The target is a bacterial L-rhamnose isomerase, or possibly one domain of it: MISEKLDPAHHIDAVESKLFGIGAESYTVGSNEFYLGYATSRQTALCLDAGHFHPTEVISDKISSAMLYVPRLLLHVSRPVRWDSDHVVLLDDETQAIAGEIVRNNLFNRVHIGLDFFDASINRIAAWVIGTRNMKKALLRALLEPTEMLRKIEESGDYTARLALLEEQKCLPWQAVWETYCQRNDVPADASWLNNVRNYEQQILSQR

The starting design is a minibinder of 78 residues: FPGLLVTLDGYTYDVLDRSQPDNPDHTAIAYTLRREDDDGNDQYYFLIRIYSPDGDLLRVDATALSADRAQQVIDFFN

Folding the sequences together gives this model.
């Protein structure tokens, strides 16, 4: 069975794979290869859900190849601690890799990011705020990569220089950059946003 | 962007975008900059300047951007 998802502003058909059991415990849920083929033949969006792959797989490795074949990609970004789990996105290596693929391939208009977490230990609104902030931080860091220098170094085969440059980029003053972004958008740069979430929830409860 | 310039390492840059106006609560200012090089090609940079509360310049970092990336950075900040 193929699932379709519609965007109210635009008519977008999307299909999604789901992690299947390995070896003798396999069951019938469409493979990523099947849904990639289907989405390609129909020119629909493909959905990649971080929780729908084997724990050793990451969706960041699949973005650039999928975008060769499909017009749009829907990403359900989460931190899968086990199969089919949707924990809150951290500002970790995979989140940064996802942002890097979007920016390096100029996919802002073709990739749509969904941040819909289930984590019973975490306030649902706070989870969304944490994940949104982390994804924006990752995108901002990716936008500020020295892309032309990295490209030239890679073309010359100087892998030592490439590694060195990427590791030194981690030392940019990211908190200061984030603060200028937050000031510009009139949002807190620190954890004080949590007070706003708590006040909002109290307002909603008072209206019941 | 008439008249707004930044000087770095002896070169003068046009400011395409800047974080908030100078404000005593802000210790960092981010810029997106453009300069024409000797070959007539535009060069773009993101620059961050970090100041102490007393106004001393503590740190300057810059990264080179393509023209498209410069516009994406400007759009991301707005």
């Amino acid at each position: 069975m193929i699932s379709e998802k519609l965007d109210p502003a635009h008519h977008i058909d999307a299909v999604e794979s789901k992690l299947f059991g390995i070896g003798a415990e396999s069951y019938t849920v469409g493979s990523n290869e099947f849904y990639l083929g289907y989405a390609t033949s129909r020119q629909t969006a493909l959905c990649l859900d971080a929780g729908h792959f084997h724990p050793t797989e990451v969706i960041s490795d699949k973005i650039s190849s999928a975008m060769l074949y499909v017009p749009r990609l829907l990403l359900h970004v989460s931190r899968p601690v086990r199969w089919d789990s949707d924990h809150v996105v951290l500002l970790d290596d995979e989140t940064q890799a996802i942002a890097g693929e979007i920016v390096r391939n100029n996919l802002f208009n073709r990739v749509h990011i969904g941040l819909d977490f289930f984590d019973a230990s975490i306030n649902r609104i706070a989870a969304w705020v944490i994940g949104t902030r982390n994804m924006k931080k990752a995108l901002l860091r990716a936008l500020l990569e020295p892309t032309e220098m990295l490209r030239k170094i890679e073309e010359s085969g100087d892998y030592t220089a490439r590694l060195a440059l990427l590791e030194e980029q981690k030392c940019l003053p990211w908190q200061a950059v984030w603060e200028t972004y937050c000031q510009r958008n009139d949002v807190p740069a620190d954890a004080s946003w949590l007070n706003n979430v708590r006040n909002y929830e109290q307002q909603i409860l008072s209206q019941r | 962007f008439p008249g707004l310039l930044v000087t770095l390492d002896g070169y003068t840059y046009d400011v395409l975008d800047r974080s908030q106006p100078d404000n005593p609560d802000h210790t960092a200012i981010a810029y997106t900059l453009r300069r024409e090089d000797d070959d007539g090609n535009d060069q773009y940079y993101f620059l961050i300047r970090i100041y102490s509360p007393d106004g001393d310049l503590l740190r300057v970092d810059a990264t080179a951007l393509s023209a498209d990336r410069a516009q994406q950075v400007i759009d991301f900040f707005n």

The site is mostly helical. Its hydrophobic portion includes target Leu140, Leu143, Leu144, Pro173, Ala176 and Val177, with polar Glu179, Thr180, Gln183 and Arg184 nearby. The binder meets it with several strands and a helix. Throughout, residues numbered above 78 belong to the target, and all mutations are in the binder. The structures and outcomes here are computed rather than measured, so real binding may differ.

Had the starting design carried Phe46Ala/Phe77Ile, would it hold the target more firmly?

Prediction: No, far less firmly. In the start, binder Phe46 reaches from a strand to target Leu144 and Val177, while Phe77, on the helix, lies against Leu140, Thr180 and Tyr181. With both rings replaced, the binder cannot be placed reliably. Lost hydrophobic bulk is a likely cause, though this variant cannot separate the two mutations. The start remains the running best.

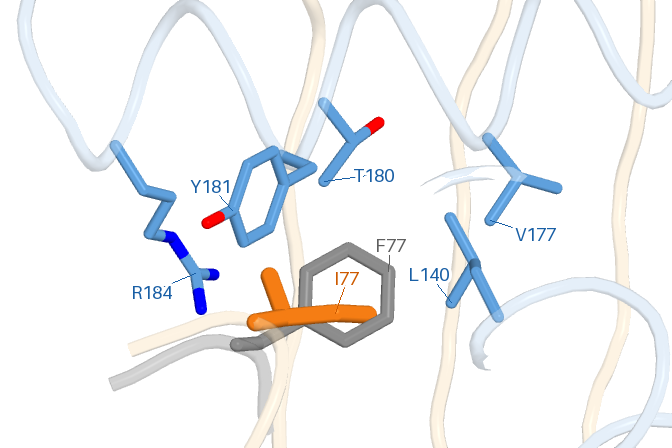
Phe77Ile is shown with the old side chain in gray, the new one in orange, and target Leu140, Val177, Thr180, Tyr181 and Arg184 in blue. In every panel, a dashed line is a polar contact in that particular model; the discussion ignores those that don't recur across predictions.

Does the Thr63Val variant bind the target more tightly than the running best does?

Prediction: Yes, more tightly. On a binder strand, Thr63 touches target Leu144 and hydrogen bonds to its backbone. Valine swaps the hydroxyl for a methyl group and rests against Pro146 instead, while binder Arg69 loses its hydrogen bond to Thr147. A nonpolar fit beside the proline ring may be worth more than those bonds. Thr63Val is carried forward.

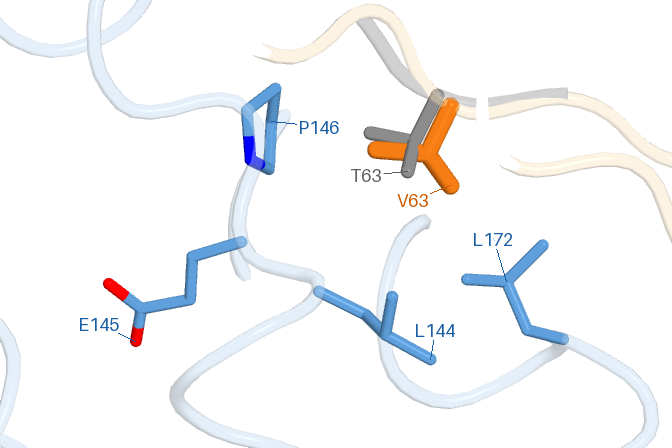
Thr63Val is shown with target Leu144, Glu145, Pro146 and Leu172.

How should the Ile29Tyr/Asn78Phe variant rank against the running best in binding the target?

Prediction: About level with it. Binder strand position 29 only grazes target Thr180 with either side chain. At the binder's last position, phenylalanine replaces a hydrogen bond to Arg184 with packing against the same residue, perhaps an even trade. Neither mutation is kept.

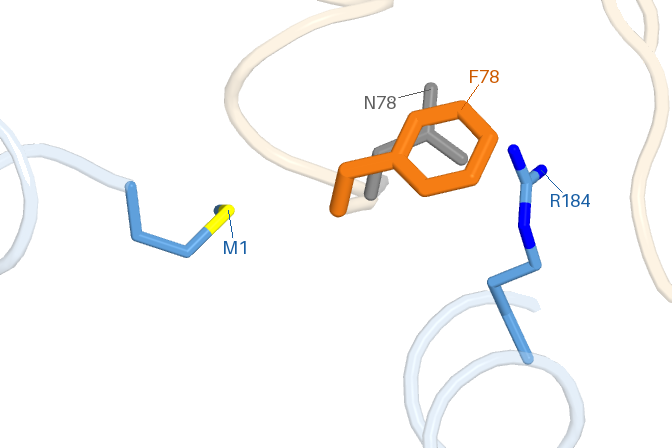
Asn78Phe is shown with the target's Met1 and Arg184.

With Ile29Ala, would the binder hold the target more firmly?

Prediction: No, about as firmly as before. Alanine, like isoleucine, scarcely reaches target Thr180, and a new hydrogen bond from binder Ser19 to Arg184 brings no evident gain. Position 29 accepts both larger and smaller residues, which suggests it contributes little. The running best keeps Ile29.

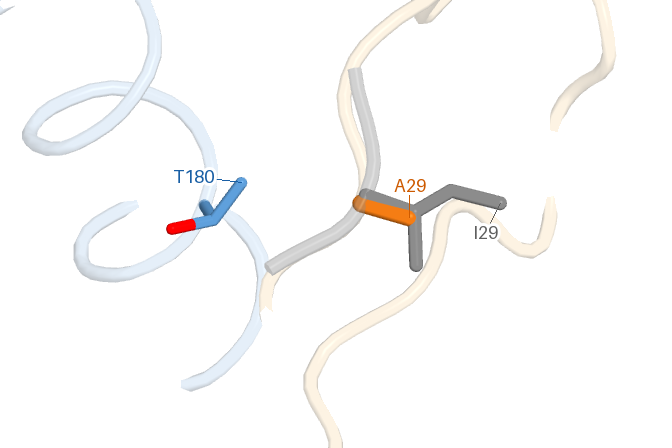
Ile29Ala is shown with target Thr180.

Does the Ala28Ile/Leu65Tyr variant bind more tightly than the running best?

Prediction: No, far less tightly. On a binder strand, Ala28 skims target Ala176 and Thr180, whereas isoleucine settles against Ala176. Loop position 65 stays at the fringe of Leu143 and Leu144. Elsewhere, binder Ser19 trades its Thr180 contact for a hydrogen bond to Arg184, the Gln20 backbone bonds to Gln183, and Pro21 meets Glu179. These contacts do not explain so large a loss, and both mutations are dropped.

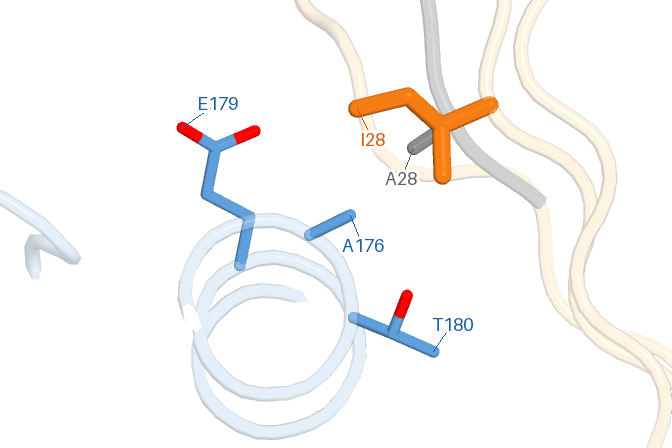
Ala28Ile is shown with target Ala176, Glu179 and Thr180.

Where should the Arg18Glu/Gln20Tyr variant rank against the running best?

Prediction: Roughly level. Binder Arg18 only brushes target Arg184. Glutamate might be expected to form a salt bridge there, but it hydrogen bonds through its backbone, and neighboring Ser19 also bonds to Arg184. On the same strand, position 20 remains in marginal contact with Gln183. Neither new side chain appears to engage the target much, and neither is kept.

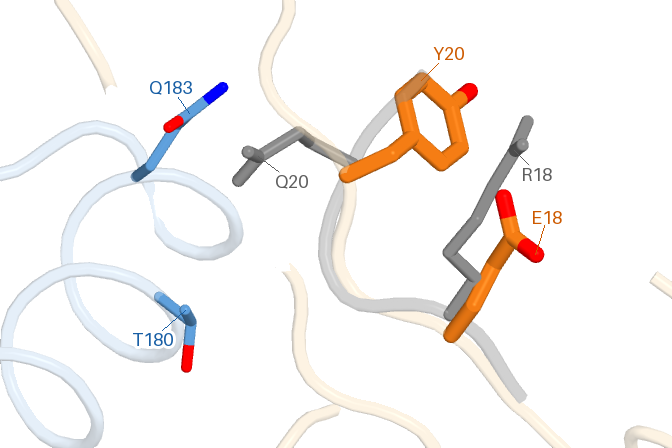
Arg18Glu/Gln20Tyr is shown with target Thr180 and Gln183.

Had the binder carried Thr7Glu, would its hold be firmer?

Prediction: No, about as firm as before. Position 7, on the binder's first strand, makes no lasting target contact with either residue, so the added charge probably has no partner. Binder Ser19, Pro21 and Arg69 pick up contacts with Arg184, Gln183 and Thr147 respectively, without apparent benefit. Thr7 stays.

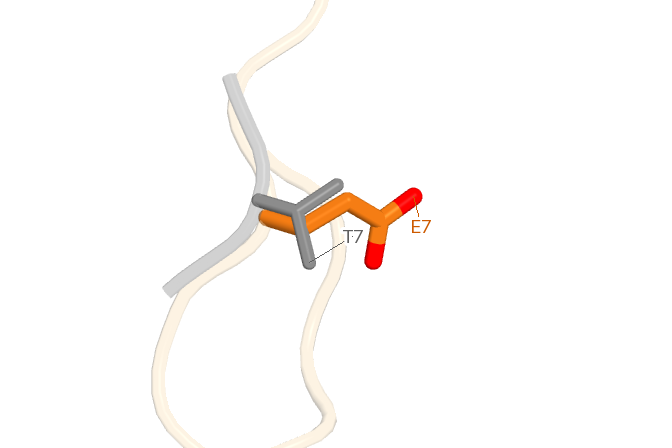
Thr7Glu is shown with no target residue near enough to draw.

Does the Phe76Leu variant bind more tightly than the running best?

Prediction: No, less tightly. From the binder's helix, Phe76 spans target Lys136, Leu139, Leu140, Leu143 and Tyr181. Leucine reaches only Leu140 and Leu143, and binder Val73 loses touch with Leu144. Although still hydrophobic, leucine seems too small to cover the surface that the ring does. Phe76 is retained.

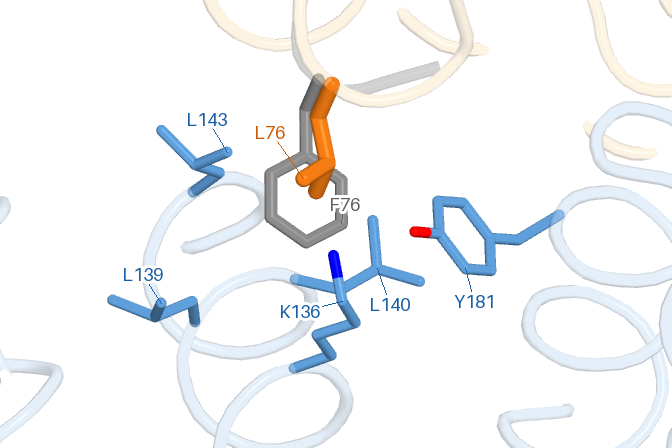
Phe76Leu is shown among target Lys136, Leu139, Leu140, Leu143 and Tyr181.

How should the Phe46Asp variant rank against the running best?

Prediction: Far below it. Binder Phe46 lies against target Leu144 and Val177, and with aspartate no dependable binding arrangement emerges. Burying a carboxylate strips away its water, a cost that these nonpolar neighbors presumably cannot repay. The mutation is discarded.

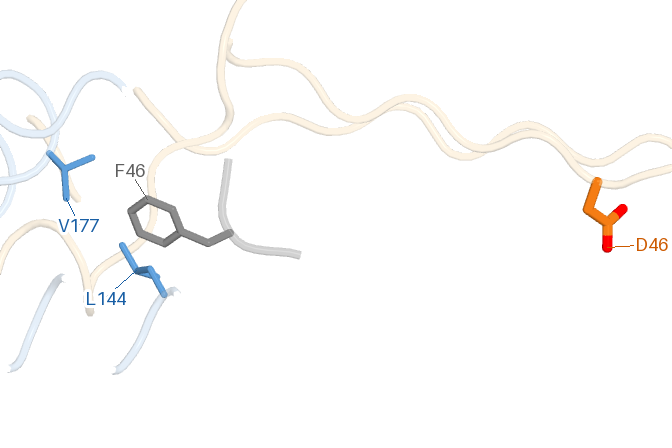
Phe46Asp is laid onto the earlier design's pose, beside target Leu144 and Val177.

With Phe46Leu instead, would the binder hold on more firmly than the running best?

Prediction: No, far less firmly. Leucine keeps the contact with target Leu144 but misses Val177. Binder Ile48 also loses Ala176 and Val177, and Ile50 loses Ala176. New contacts from binder Ser19 and Pro21 to the polar part of the site do not compensate. Hydrophobicity alone seems insufficient here, perhaps because the ring helps seat the whole strand. Phe46 stays.

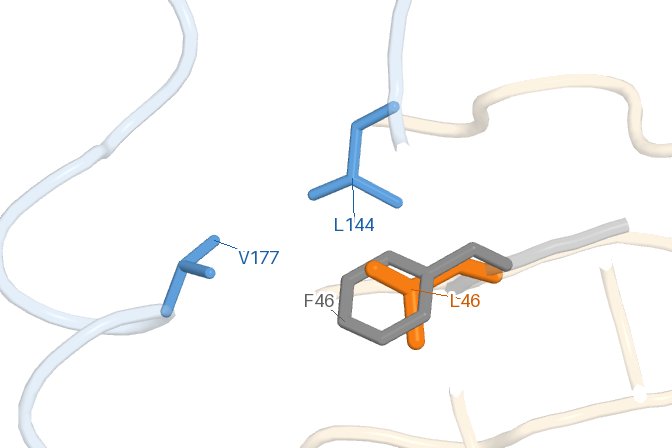
Phe46Leu is shown with target Leu144 and Val177.

Does the Ala28Val/Arg59Tyr variant bind more tightly than the running best?

Prediction: No, far less tightly. Binder Val28 makes fuller contact with target Ala176 and Thr180 than alanine does. On another strand, Tyr59 still touches Pro173 but lacks the arginine's hydrogen bond to the Cys171 backbone. Binder Ile48 loses Ala176 and Asp61 loses Pro173, although Ser19 and Pro21 gain contacts. The missing hydrogen bond or crowding at position 28 could be responsible, and neither mutation is kept.

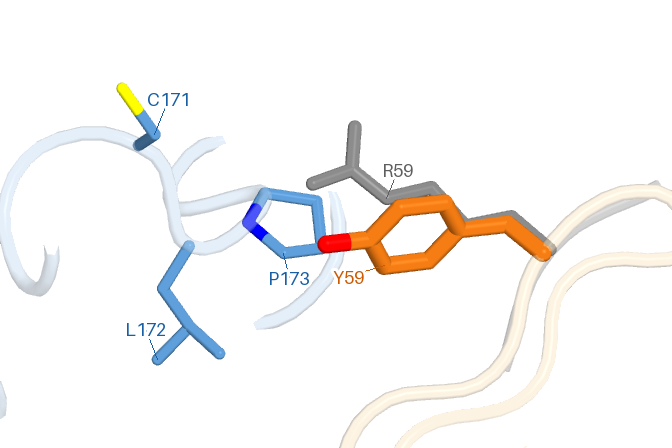
Arg59Tyr is shown with target Cys171, Leu172 and Pro173.

Where should the Ile48Tyr variant rank against the running best?

Prediction: Far below it. Binder Ile48 fits against target Pro173, Ala176 and Val177. Tyrosine gives up Pro173 and hydrogen bonds to Thr180 and the Ala176 backbone. Further contacts form around binder Ser19 to Asp22, but Ser19 and Ala30 stop resting on Thr180, and Phe46 loses Val177. The larger side chain may disturb packing that matters more than the added bonds. Ile48 is retained.

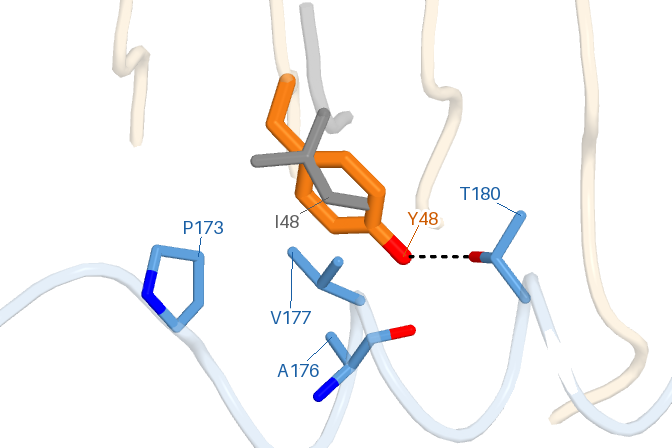
Ile48Tyr is shown with target Pro173, Ala176, Val177 and Thr180.

Had the binder carried Pro21Ala/Phe77Tyr, would it hold the target more firmly?

Prediction: Yes, more firmly. Binder Tyr77 loses Leu140 but keeps the contacts with target Thr180, Tyr181 and Arg184 and the backbone bond to Asn185. It adds hydrogen bonds to Thr180 and the Val177 backbone, plausibly because the ring places its hydroxyl beside ready partners. Binder Ala21 nestles against Glu179 and Thr180, where proline has no stable contact. Nearby, Asn23 and His26 gain hydrogen bonds to Glu179, and Ser19 to Arg184. Either mutation or both may account for the gain, and both join Thr63Val in the running best.

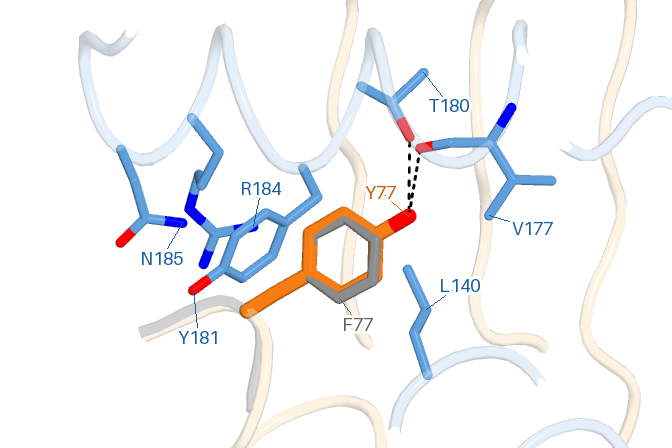
Phe77Tyr is shown with target Leu140, Val177, Thr180, Tyr181, Arg184 and Asn185.

Does the Asn23Met variant bind more tightly than this new running best?

Prediction: No, about as tightly. Binder Asn23 hydrogen bonds to target Glu179, whereas methionine simply lies against it. That bond appears dispensable, or the packing makes up for it. Asn23 stays.

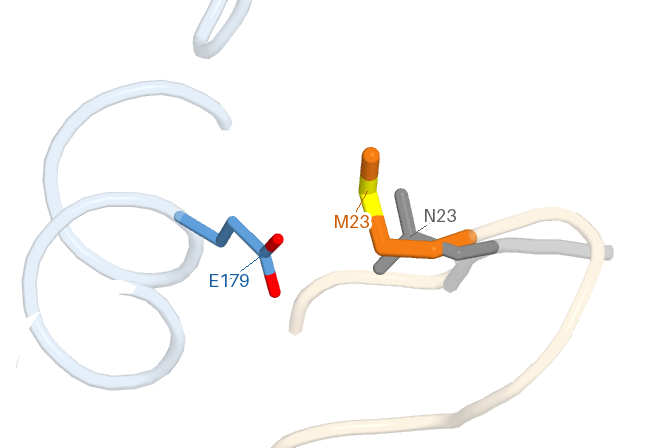
Asn23Met is shown with target Glu179.

How should the Val73Gly variant rank against the running best?

Prediction: Far below it. Binder Val73 sits against target Leu143 and Leu144, and with glycine the binder's placement becomes uncertain. Glycine removes the hydrophobic side chain and also tends to destabilize helices, so either effect could contribute. Val73 is retained.

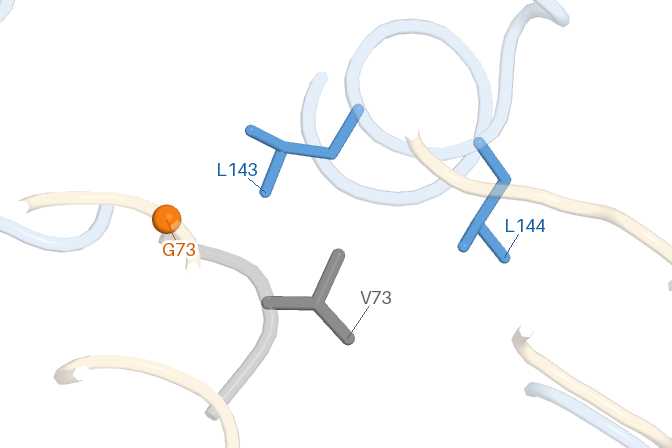
Val73Gly is laid onto the earlier design's pose, beside target Leu143 and Leu144.

With Ala28Ile alone, would the running best hold on more firmly?

Prediction: No, about as firmly as before. Binder Ala28 now rests on target Ala176, and isoleucine extends that contact to Glu179 and Thr180. Binder Ala21 gains Gln183, while His26 loses its hydrogen bond to Glu179. This tolerance points toward Leu65Tyr as the trouble in Ala28Ile/Leu65Tyr, although the surrounding sequence has since changed. Ala28Ile is not kept.

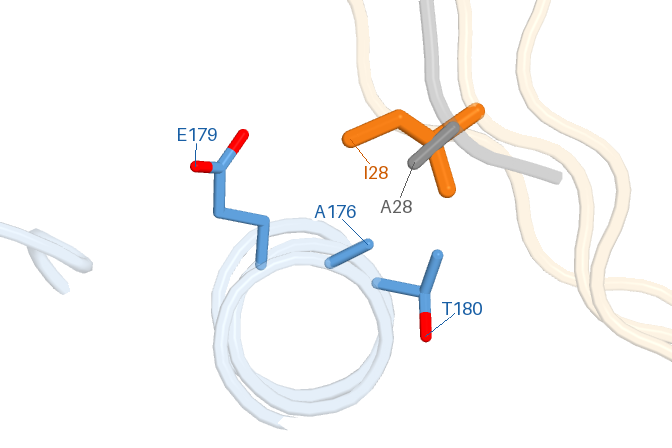
Ala28Ile is shown beside target Ala176, Glu179 and Thr180.

The best design overall is Pro21Ala/Thr63Val/Phe77Tyr, which has a confidently modelled interface and is predicted to bind far better than the start: FPGLLVTLDGYTYDVLDRSQADNPDHTAIAYTLRREDDDGNDQYYFLIRIYSPDGDLLRVDAVALSADRAQQVIDFYN

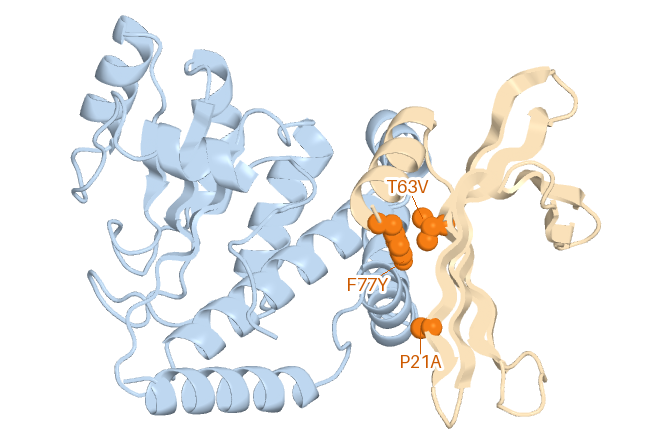
The whole final complex is shown with the target in pale blue, the binder in pale orange, and the side chains that differ from the start as orange spheres.

Against this target, the predictions favor a closely fitted hydrophobic center. On the binder's strands, that means phenylalanine at 46 against target Leu144 and Val177, isoleucine at 48 against Pro173, Ala176 and Val177, and valine rather than threonine at 63 beside Pro146. On its helix, they favor valine at 73 over Leu143 and Leu144, and a broad phenylalanine ring at 76.

Toward the polar side, they favor a hydrogen-bonding tyrosine at 77 together with a small alanine at 21, tested only as a pair. Binder Arg59 and Leu65 seem prudent to keep, though neither is changed alone. The substitutions tried at 7, 18, 20, 23, 29 and 78 make little predicted difference, and extra bulk at 28 brings no gain.

The changes to avoid, by these predictions, are smaller side chains at 46, 73 or 76, a negative charge at 46, and a bulky tyrosine at 48. Extra hydrogen bonds do not appear to make up for disturbed hydrophobic packing.